# A minibinder against the MurR SIS domain

The binder covers a largely helical face of the SIS domain of MurR, a transcriptional regulator from Shigella flexneri serotype 5b. This surface takes in the domain's N-terminus, a strand, the loop after it and a long helix, mixing hydrophobic and charged side chains.

Target sequence: IIEVISKAPFIQITGLGGSALVGRDLSFKLMKIGYRVACEADTHVQATVSQALKKGDVQIAISYSGSKKEIVLCAEAARKQGATVIAITSLADSPLRRLAHFTLDTVSGETEWRSSSMSTRTAQNSVTDLLFVGLVQHQ

Starting binder, 83 residues: HLEAELEFFMRQIAVTIFSVRRHFVGDDGGGLSPALFARLAKYVLRERGEEVLAAIADDDDDDDDDNEEEFERLYEKYSKLFD

In silico complex, binder last:
């Protein structure tokens, strides 16, 4: 995964709601170390960027359920353009997981005894932090 | 109850990091060494754990001294997962 991202001429990060916040944080970190990254909140812009991807580009899709229609459509477009799709998603089977070339599993409590938003964000941020520090170490 | 909540999130962070390890560690020059991954995993556990602690403390009573000791105990407990 680190190798694939490090070679990508362009990186798109997709995500909605709380996952969009995770994606925006990652995009800033990657830009600071020299990557060309897009992370747009507007769904029409996300779709446009996904359709403009090219072979060698990477899409990082952040969706806990993996079933959000907008995220799945962006991943489909990325696949059609020949880009590599990396999904950050739960262990559950999902459309996004089936489209992704690589899946990074987020593990949160099976039964949320409280609000799940913080648990989901924590798991996603752990994965994106690993990506970032791994890329920093790789150069 | 704060202690239990902190441990829940610290454990979640550690398990998530461990579950994705196979995608980061590799022998083929495209992955990280096991030792390097362990070091980076511990770094991430600390950083994310400190953020969780700050969020929980702000949401509850502010017993910073006891919370910091518990955090360090939990960090030591779960960082061994990456060894």
């Amino acid at each position: 995964i680190i190798e694939v991202i490090s070679k990508a001429p362009f990186i798109q990060i997709t995500g909605l709601g709380g996952s969009a916040l995770v994606g925006r944080d990652l995009s800033f970190k990657l830009m600071k170390i020299g990557y060309r990254v897009a992370c747009e909140a507007d769904t029409h812009v996300q779709a446009t960027v996904s359709q403009a991807l090219k072979k060698g580009d990477v899409q990082i899709a952040i969706s806990y359920s993996g079933s959000k229609k907008e995220i799945v459509l962006c991943a489909e477009a990325a696949r059609k353009q020949g880009a590599t799709v990396i999904a950050i998603t739960s262990l559950a089977d999902s459309p996004l997981r089936r489209l992704a070339h690589f899946t990074l599993d987020t593990v949160s409590g099976e039964t949320e005894w409280r609000s799940s938003s913080m648990s989901t964000r924590t798991a996603q941020n752990s994965v994106t932090d690993l990506l970032f520090v791994g890329l920093v170490q790789h150069q | 109850h704060l202690e239990a909540e902190l441990e829940f999130f610290m454990r979640q962070i550690a398990v998530t990091i461990f579950s994705v390890r196979r995608h980061f560690v590799g022998d083929d020059g495209g992955g990280l060494s096991p030792a390097l991954f362990a070091r980076l995993a511990k770094y991430v556990l600390r950083e994310r754990g400190e953020e969780v602690l700050a969020a929980i403390a702000d949401d509850d009573d502010d017993d910073d001294d006891d919370n910091e000791e518990e955090f360090e105990r939990l960090y030591e407990k779960y960082s061994k997962l990456f060894d």

The binder's first helix follows the target from Thr103 to Ala123, and its second lies along the long helix. All structures and binding effects here come from prediction, not laboratory measurement. Mutations are always in the binder, and each candidate is built on and compared with the running best.

## F9Y, Q12L, R48Q

This candidate comes out ahead in the prediction and becomes the running best. In helix 1, Tyr9 keeps phenylalanine's contacts with the target's Met118 and Ser119 and adds Thr122. Leu12 trades glutamine's contact with Ser108 for Val107, Ser119 and Thr122. In helix 2, Gln48 retains Asn125 but gives up arginine's salt bridge to Asp129. Better nonpolar packing may outweigh that loss and the loss of hydrogen bonds to the target backbone, though no mutation is isolated.

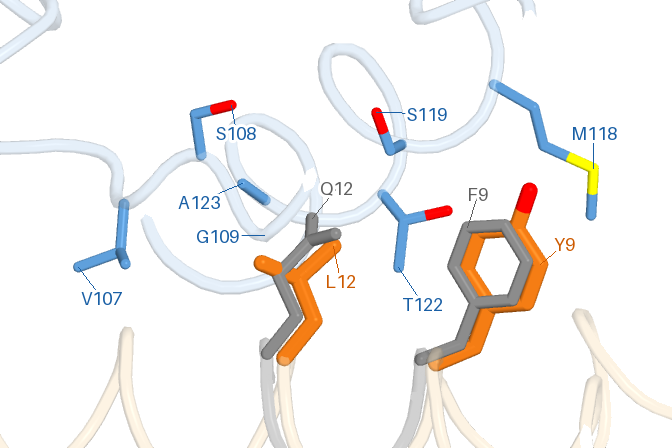
Q12L and F9Y near Val107, Met118, Ser119 and Thr122, with old side chains gray, new ones orange and target residues blue. Only one of the repeated predictions is pictured each time, with dashes for its possible hydrogen bonds; the text follows the consensus of the predictions, so the two can differ.

## Y9N, G29T, V52Y

The prediction puts this set behind, and it is dropped. Asn9 only grazes the target's Thr122, losing the ring's contacts with Met118 and Ser119, which is the likeliest cost. Tyr52 in helix 2 meets Met118 as valine does, and loop position 29 stays marginal.

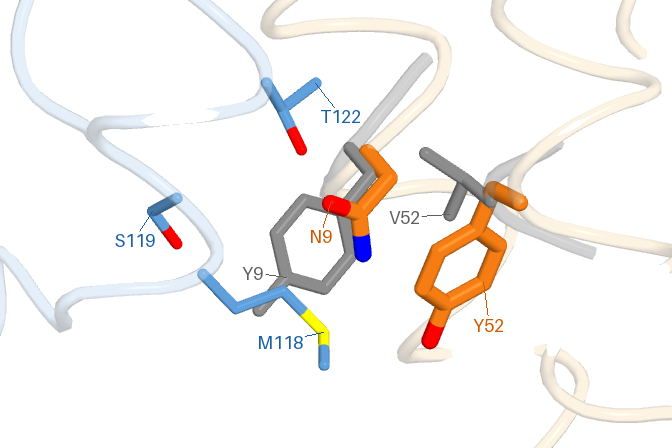
Y9N and V52Y beside Met118, Ser119 and Thr122.

## F37L, L40K

The pair falls far behind in the prediction and is discarded. No reliable binding arrangement emerges. In the running best, these helix 2 residues cover the target's Leu130, Val133 and Gln137. Shrinking one and charging the other plausibly disrupts a mostly hydrophobic patch.

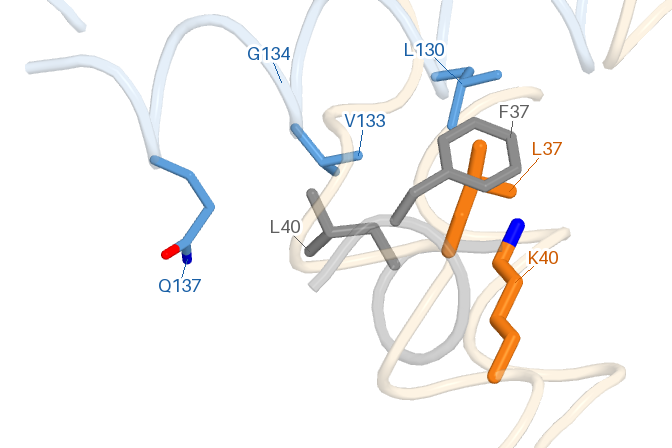
L40K and F37L laid onto the earlier pose, near Leu130, Val133 and Gln137.

## I13Q, G29K, G30S

These mutations come out far behind in the prediction and are not kept. The binder cannot be placed with confidence. Glutamine makes a helix 1 contact with the target's Thr122 polar, while replacing the glycines may strain a loop near the target's N-terminus. Either could be responsible.

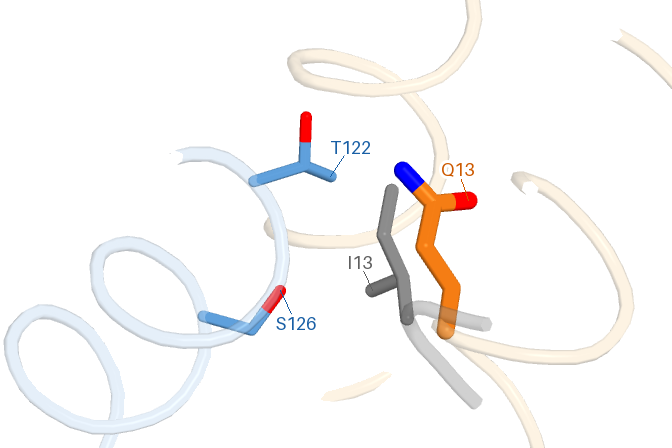
I13Q beside Thr122 and Ser126.

## E47R, A55E

Here the candidate moves ahead in the prediction, and both helix 2 mutations carry forward. Glu47 sits near the target's acidic Asp129, whereas Arg47 forms a salt bridge with it, despite the like charge of the target's Lys29 nearby. Glu55 reaches farther than alanine, resting against Met118 and pairing with Arg121. Charge matching is a reasonable explanation.

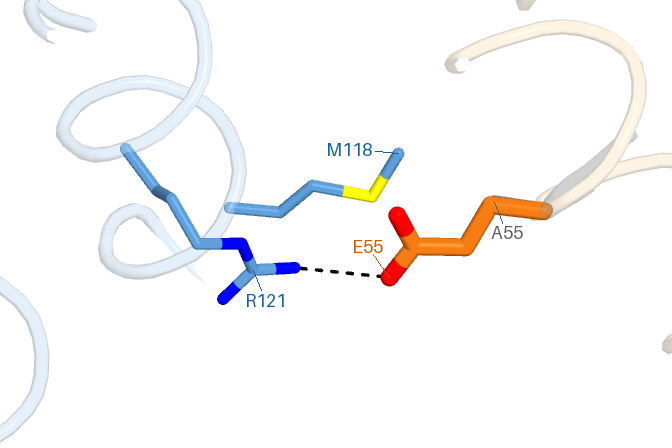
A55E beside Met118 and Arg121.

## L2F, A4R, N67Q

This trio comes out ahead in the prediction and becomes the running best. Positions 2 in helix 1 and 67 in helix 3 make no lasting contact, and Arg4 merely brushes the target's Glu112 and Trp113, where alanine rests against Trp113. The binder's Phe8 gains Ser119, but the contacts hardly explain the improvement.

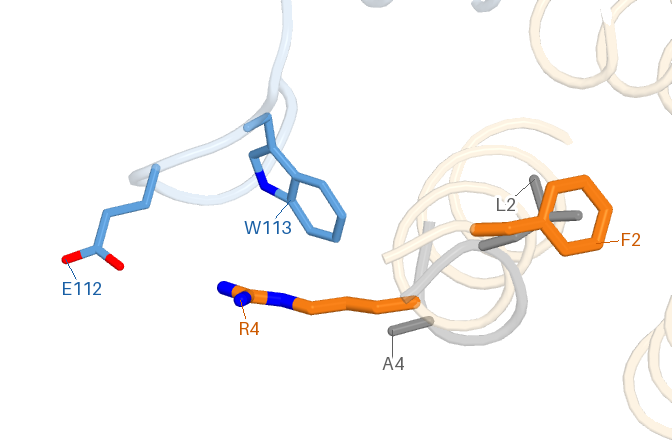
A4R and L2F, with the target's Glu112 and Trp113.

## H23E, S79A

The prediction is about level, so the running best stands. Late in helix 1, Glu23 keeps histidine's contacts with the target's Ile1 and Leu104 but loses the hydrogen bond to the Thr103 backbone, which appears dispensable. Position 79 in helix 3 stays off the interface.

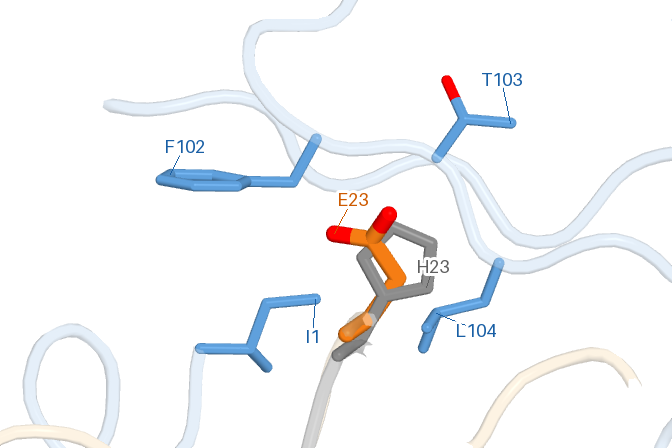
H23E among Ile1, Thr103 and Leu104.

## L36V, L40I, E55I

These helix 2 mutations roughly tie in the prediction and are not adopted. Val36 still meets the target's Gln137, and Ile40 adds Leu130 to its Val133 contact. Ile55 keeps Met118 without the Arg121 salt bridge, so that bridge is either inessential or offset by the extra packing.

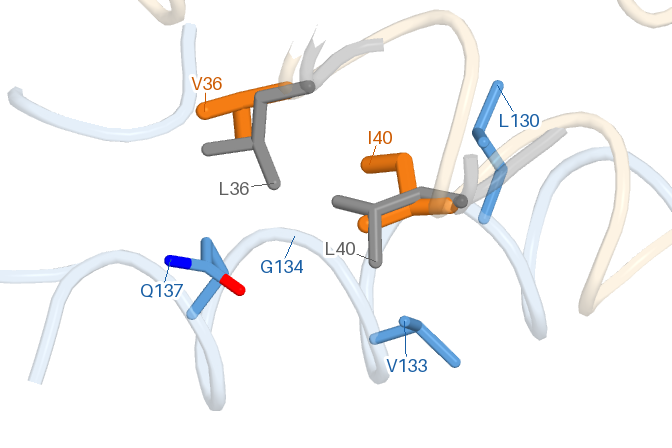
L40I and L36V beside Leu130, Val133 and Gln137.

## Y9V, V52I, I56W

This candidate lands far behind in the prediction and is set aside. Val9 meets the target's Arg114 instead of Met118, Ser119 and Thr122. In helix 2, Ile52, Trp56 and the unchanged Glu55 all lose Met118, and the Arg121 salt bridge breaks. The new shapes apparently no longer fit around the methionine.

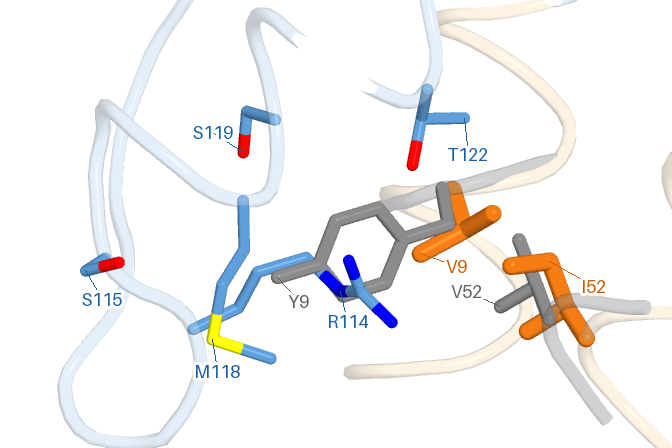
Y9V and V52I near Arg114, Met118 and Thr122.

## E5R, F8L, R47E

The set comes out behind in the prediction and goes no further. Early in helix 1, Arg5 loses glutamate's salt bridge to the target's Arg114, and the smaller Leu8 loses Gly109 and Ser119. Glu47 gives up the bridge to Asp129. Both charge reversals and the missing ring could contribute.

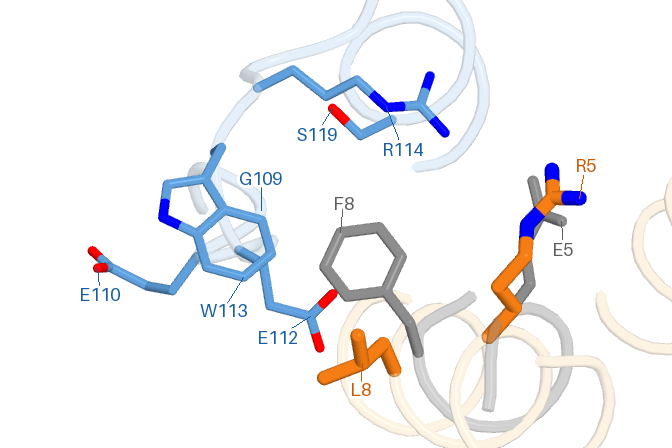
F8L and E5R near Gly109, Arg114 and Ser119.

## R11A, L12F

The prediction places this helix 1 pair behind the running best, which stays. Position 11 has no lasting target contact. Phe12 spreads toward the target's Ser108 and Gly109 but loses Thr122, as does Tyr9, while Phe8 loses Ser119. The bulkier ring may displace its neighbors, and regained hydrogen bonds to the target backbone do not compensate.

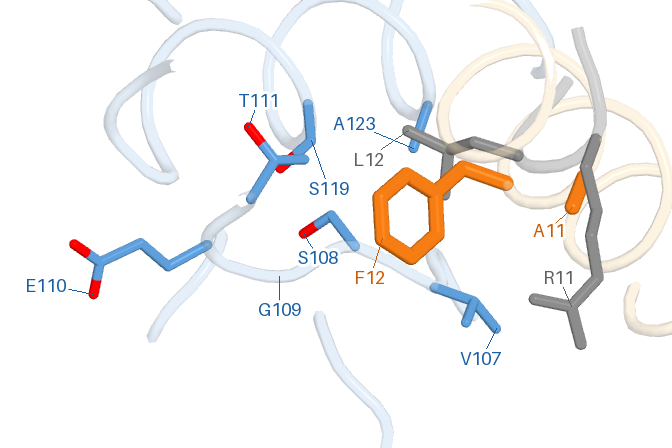
L12F and R11A, with Val107, Ser108, Gly109 and Ser119.

## T16W, H23I, F24R

Together these finish far behind in the prediction and are dropped. No dependable complex results. In helix 1, tryptophan may be too large for Thr16's place against the target's Ala123, and arginine brings charge where Phe24 meets Ile2, Leu130 and Leu131. Since position 23 tolerates glutamate, it is the weaker suspect.

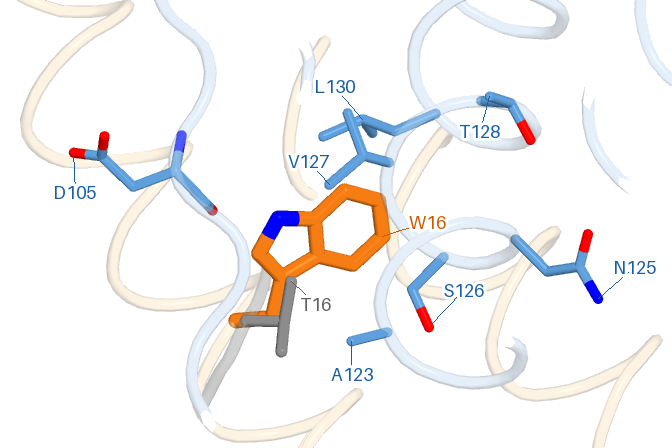
T16W laid onto the earlier pose, near Ala123, Ser126 and Val127.

## V15E, H23E

The candidate runs about even in the prediction and is not carried forward. Glu15 in helix 1 loosens valine's contact with the target's Val107, and Glu23 again keeps Ile1 and Leu104 without the hydrogen bond. Both positions seem forgiving.

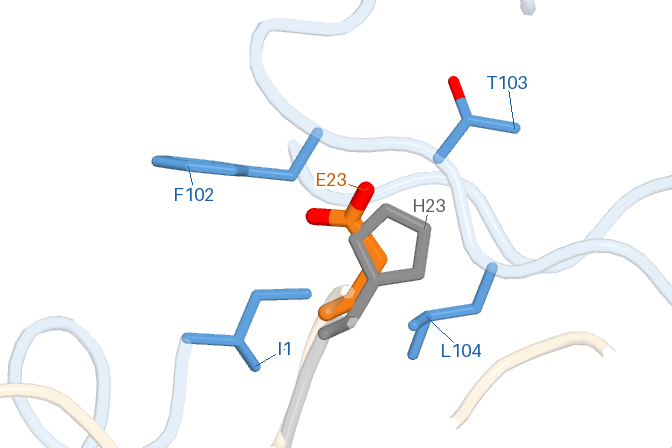
H23E beside Ile1, Thr103 and Leu104.

## F8V, V52N, E55D

In the prediction, this trio trails far behind, and the running best holds. Val8 and Asp55, both shorter than the residues they replace, lose steady contact with the target. Asn52 exchanges Met118 for a hydrogen bond to Thr122, probably a poor substitute for nonpolar packing.

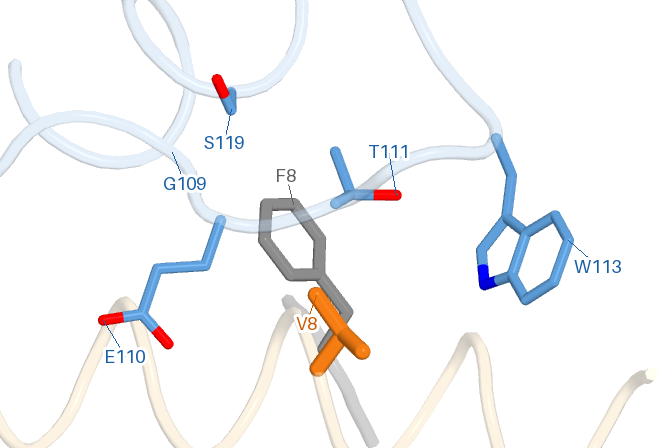
F8V near Gly109, Trp113 and Ser119.

## I13V, L36V, L40T

The prediction barely moves, and the mutations are left out. Val13 only skims the target's Thr122 and Ser126, while Val36 and Thr40 keep Gln137 and Val133. The binder's Thr16 and Ile17 pick up Ser126 and Leu130. Smaller uncharged residues appear acceptable at the mutated sites.

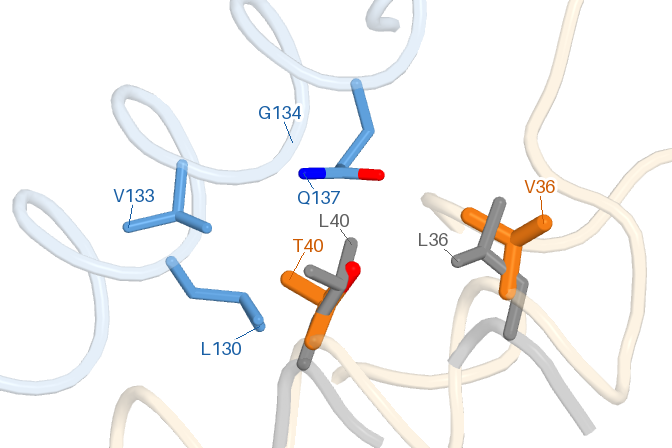
L40T and L36V near Leu130, Val133 and Gln137.

## L12N, R47E, F82L

This combination comes out far behind in the prediction and is not kept. Asn12 hydrogen bonds to the target's Ser119 but loses Thr122, and Phe8, Tyr9 and Thr16 also shed contacts. Glu47 faces the like charge of Asp129, while position 82 in helix 3 stays clear of the target. Weaker packing and repulsion probably share the cost.

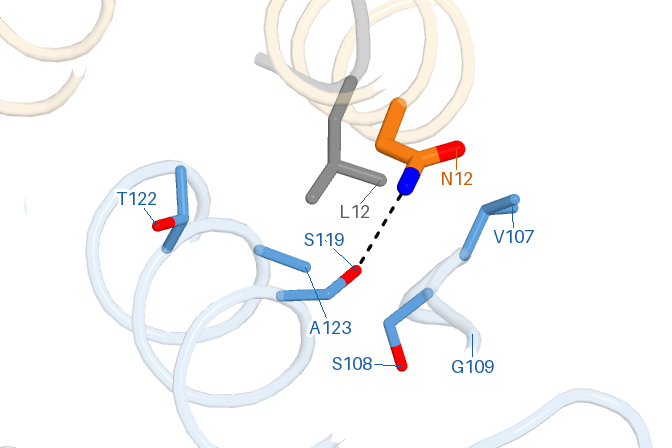
L12N among Val107, Ser119 and Thr122.

## The overall best design

The best design carries L2F, A4R, F9Y, Q12L, E47R, R48Q, A55E and N67Q. It comes out far ahead of the start in the prediction, with a confidently modelled interface.

Final sequence: HFERELEFYMRLIAVTIFSVRRHFVGDDGGGLSPALFARLAKYVLRRQGEEVLAEIADDDDDDDDDQEEEFERLYEKYSKLFD

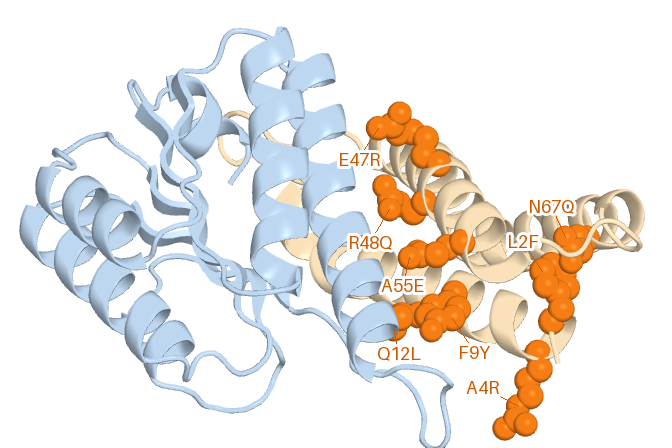
The final complex, with the target pale blue, the binder pale orange and side chains that differ from the start as orange spheres.

## What this target wants

Because the mutations come in groups, single-position preferences are inferences. The predictions favor aromatic rings at binder positions 8 and 9 and a mid-sized hydrophobe, leucine, at 12, together covering the target's Val107, Gly109, Met118, Ser119 and Thr122. They also favor keeping Val52 and Ile56 against Met118, a compact Thr16 against Ala123, and Phe24 and Phe37 at Leu130.

Complementary charges fare well in the predictions: binder Glu5 with Arg114, Arg47 with Asp129 and, less critically, Glu55 with Arg121. Positions 15, 23 and 36 allow some variation, as do 13 and 40 with smaller uncharged residues.

The predictions argue against shrinking the rings, adding bulk at 12 or 16, placing positive charge at 5, 24 or 40, returning glutamate to 47, and trading nonpolar packing at 12 or 52 for a hydrogen bond.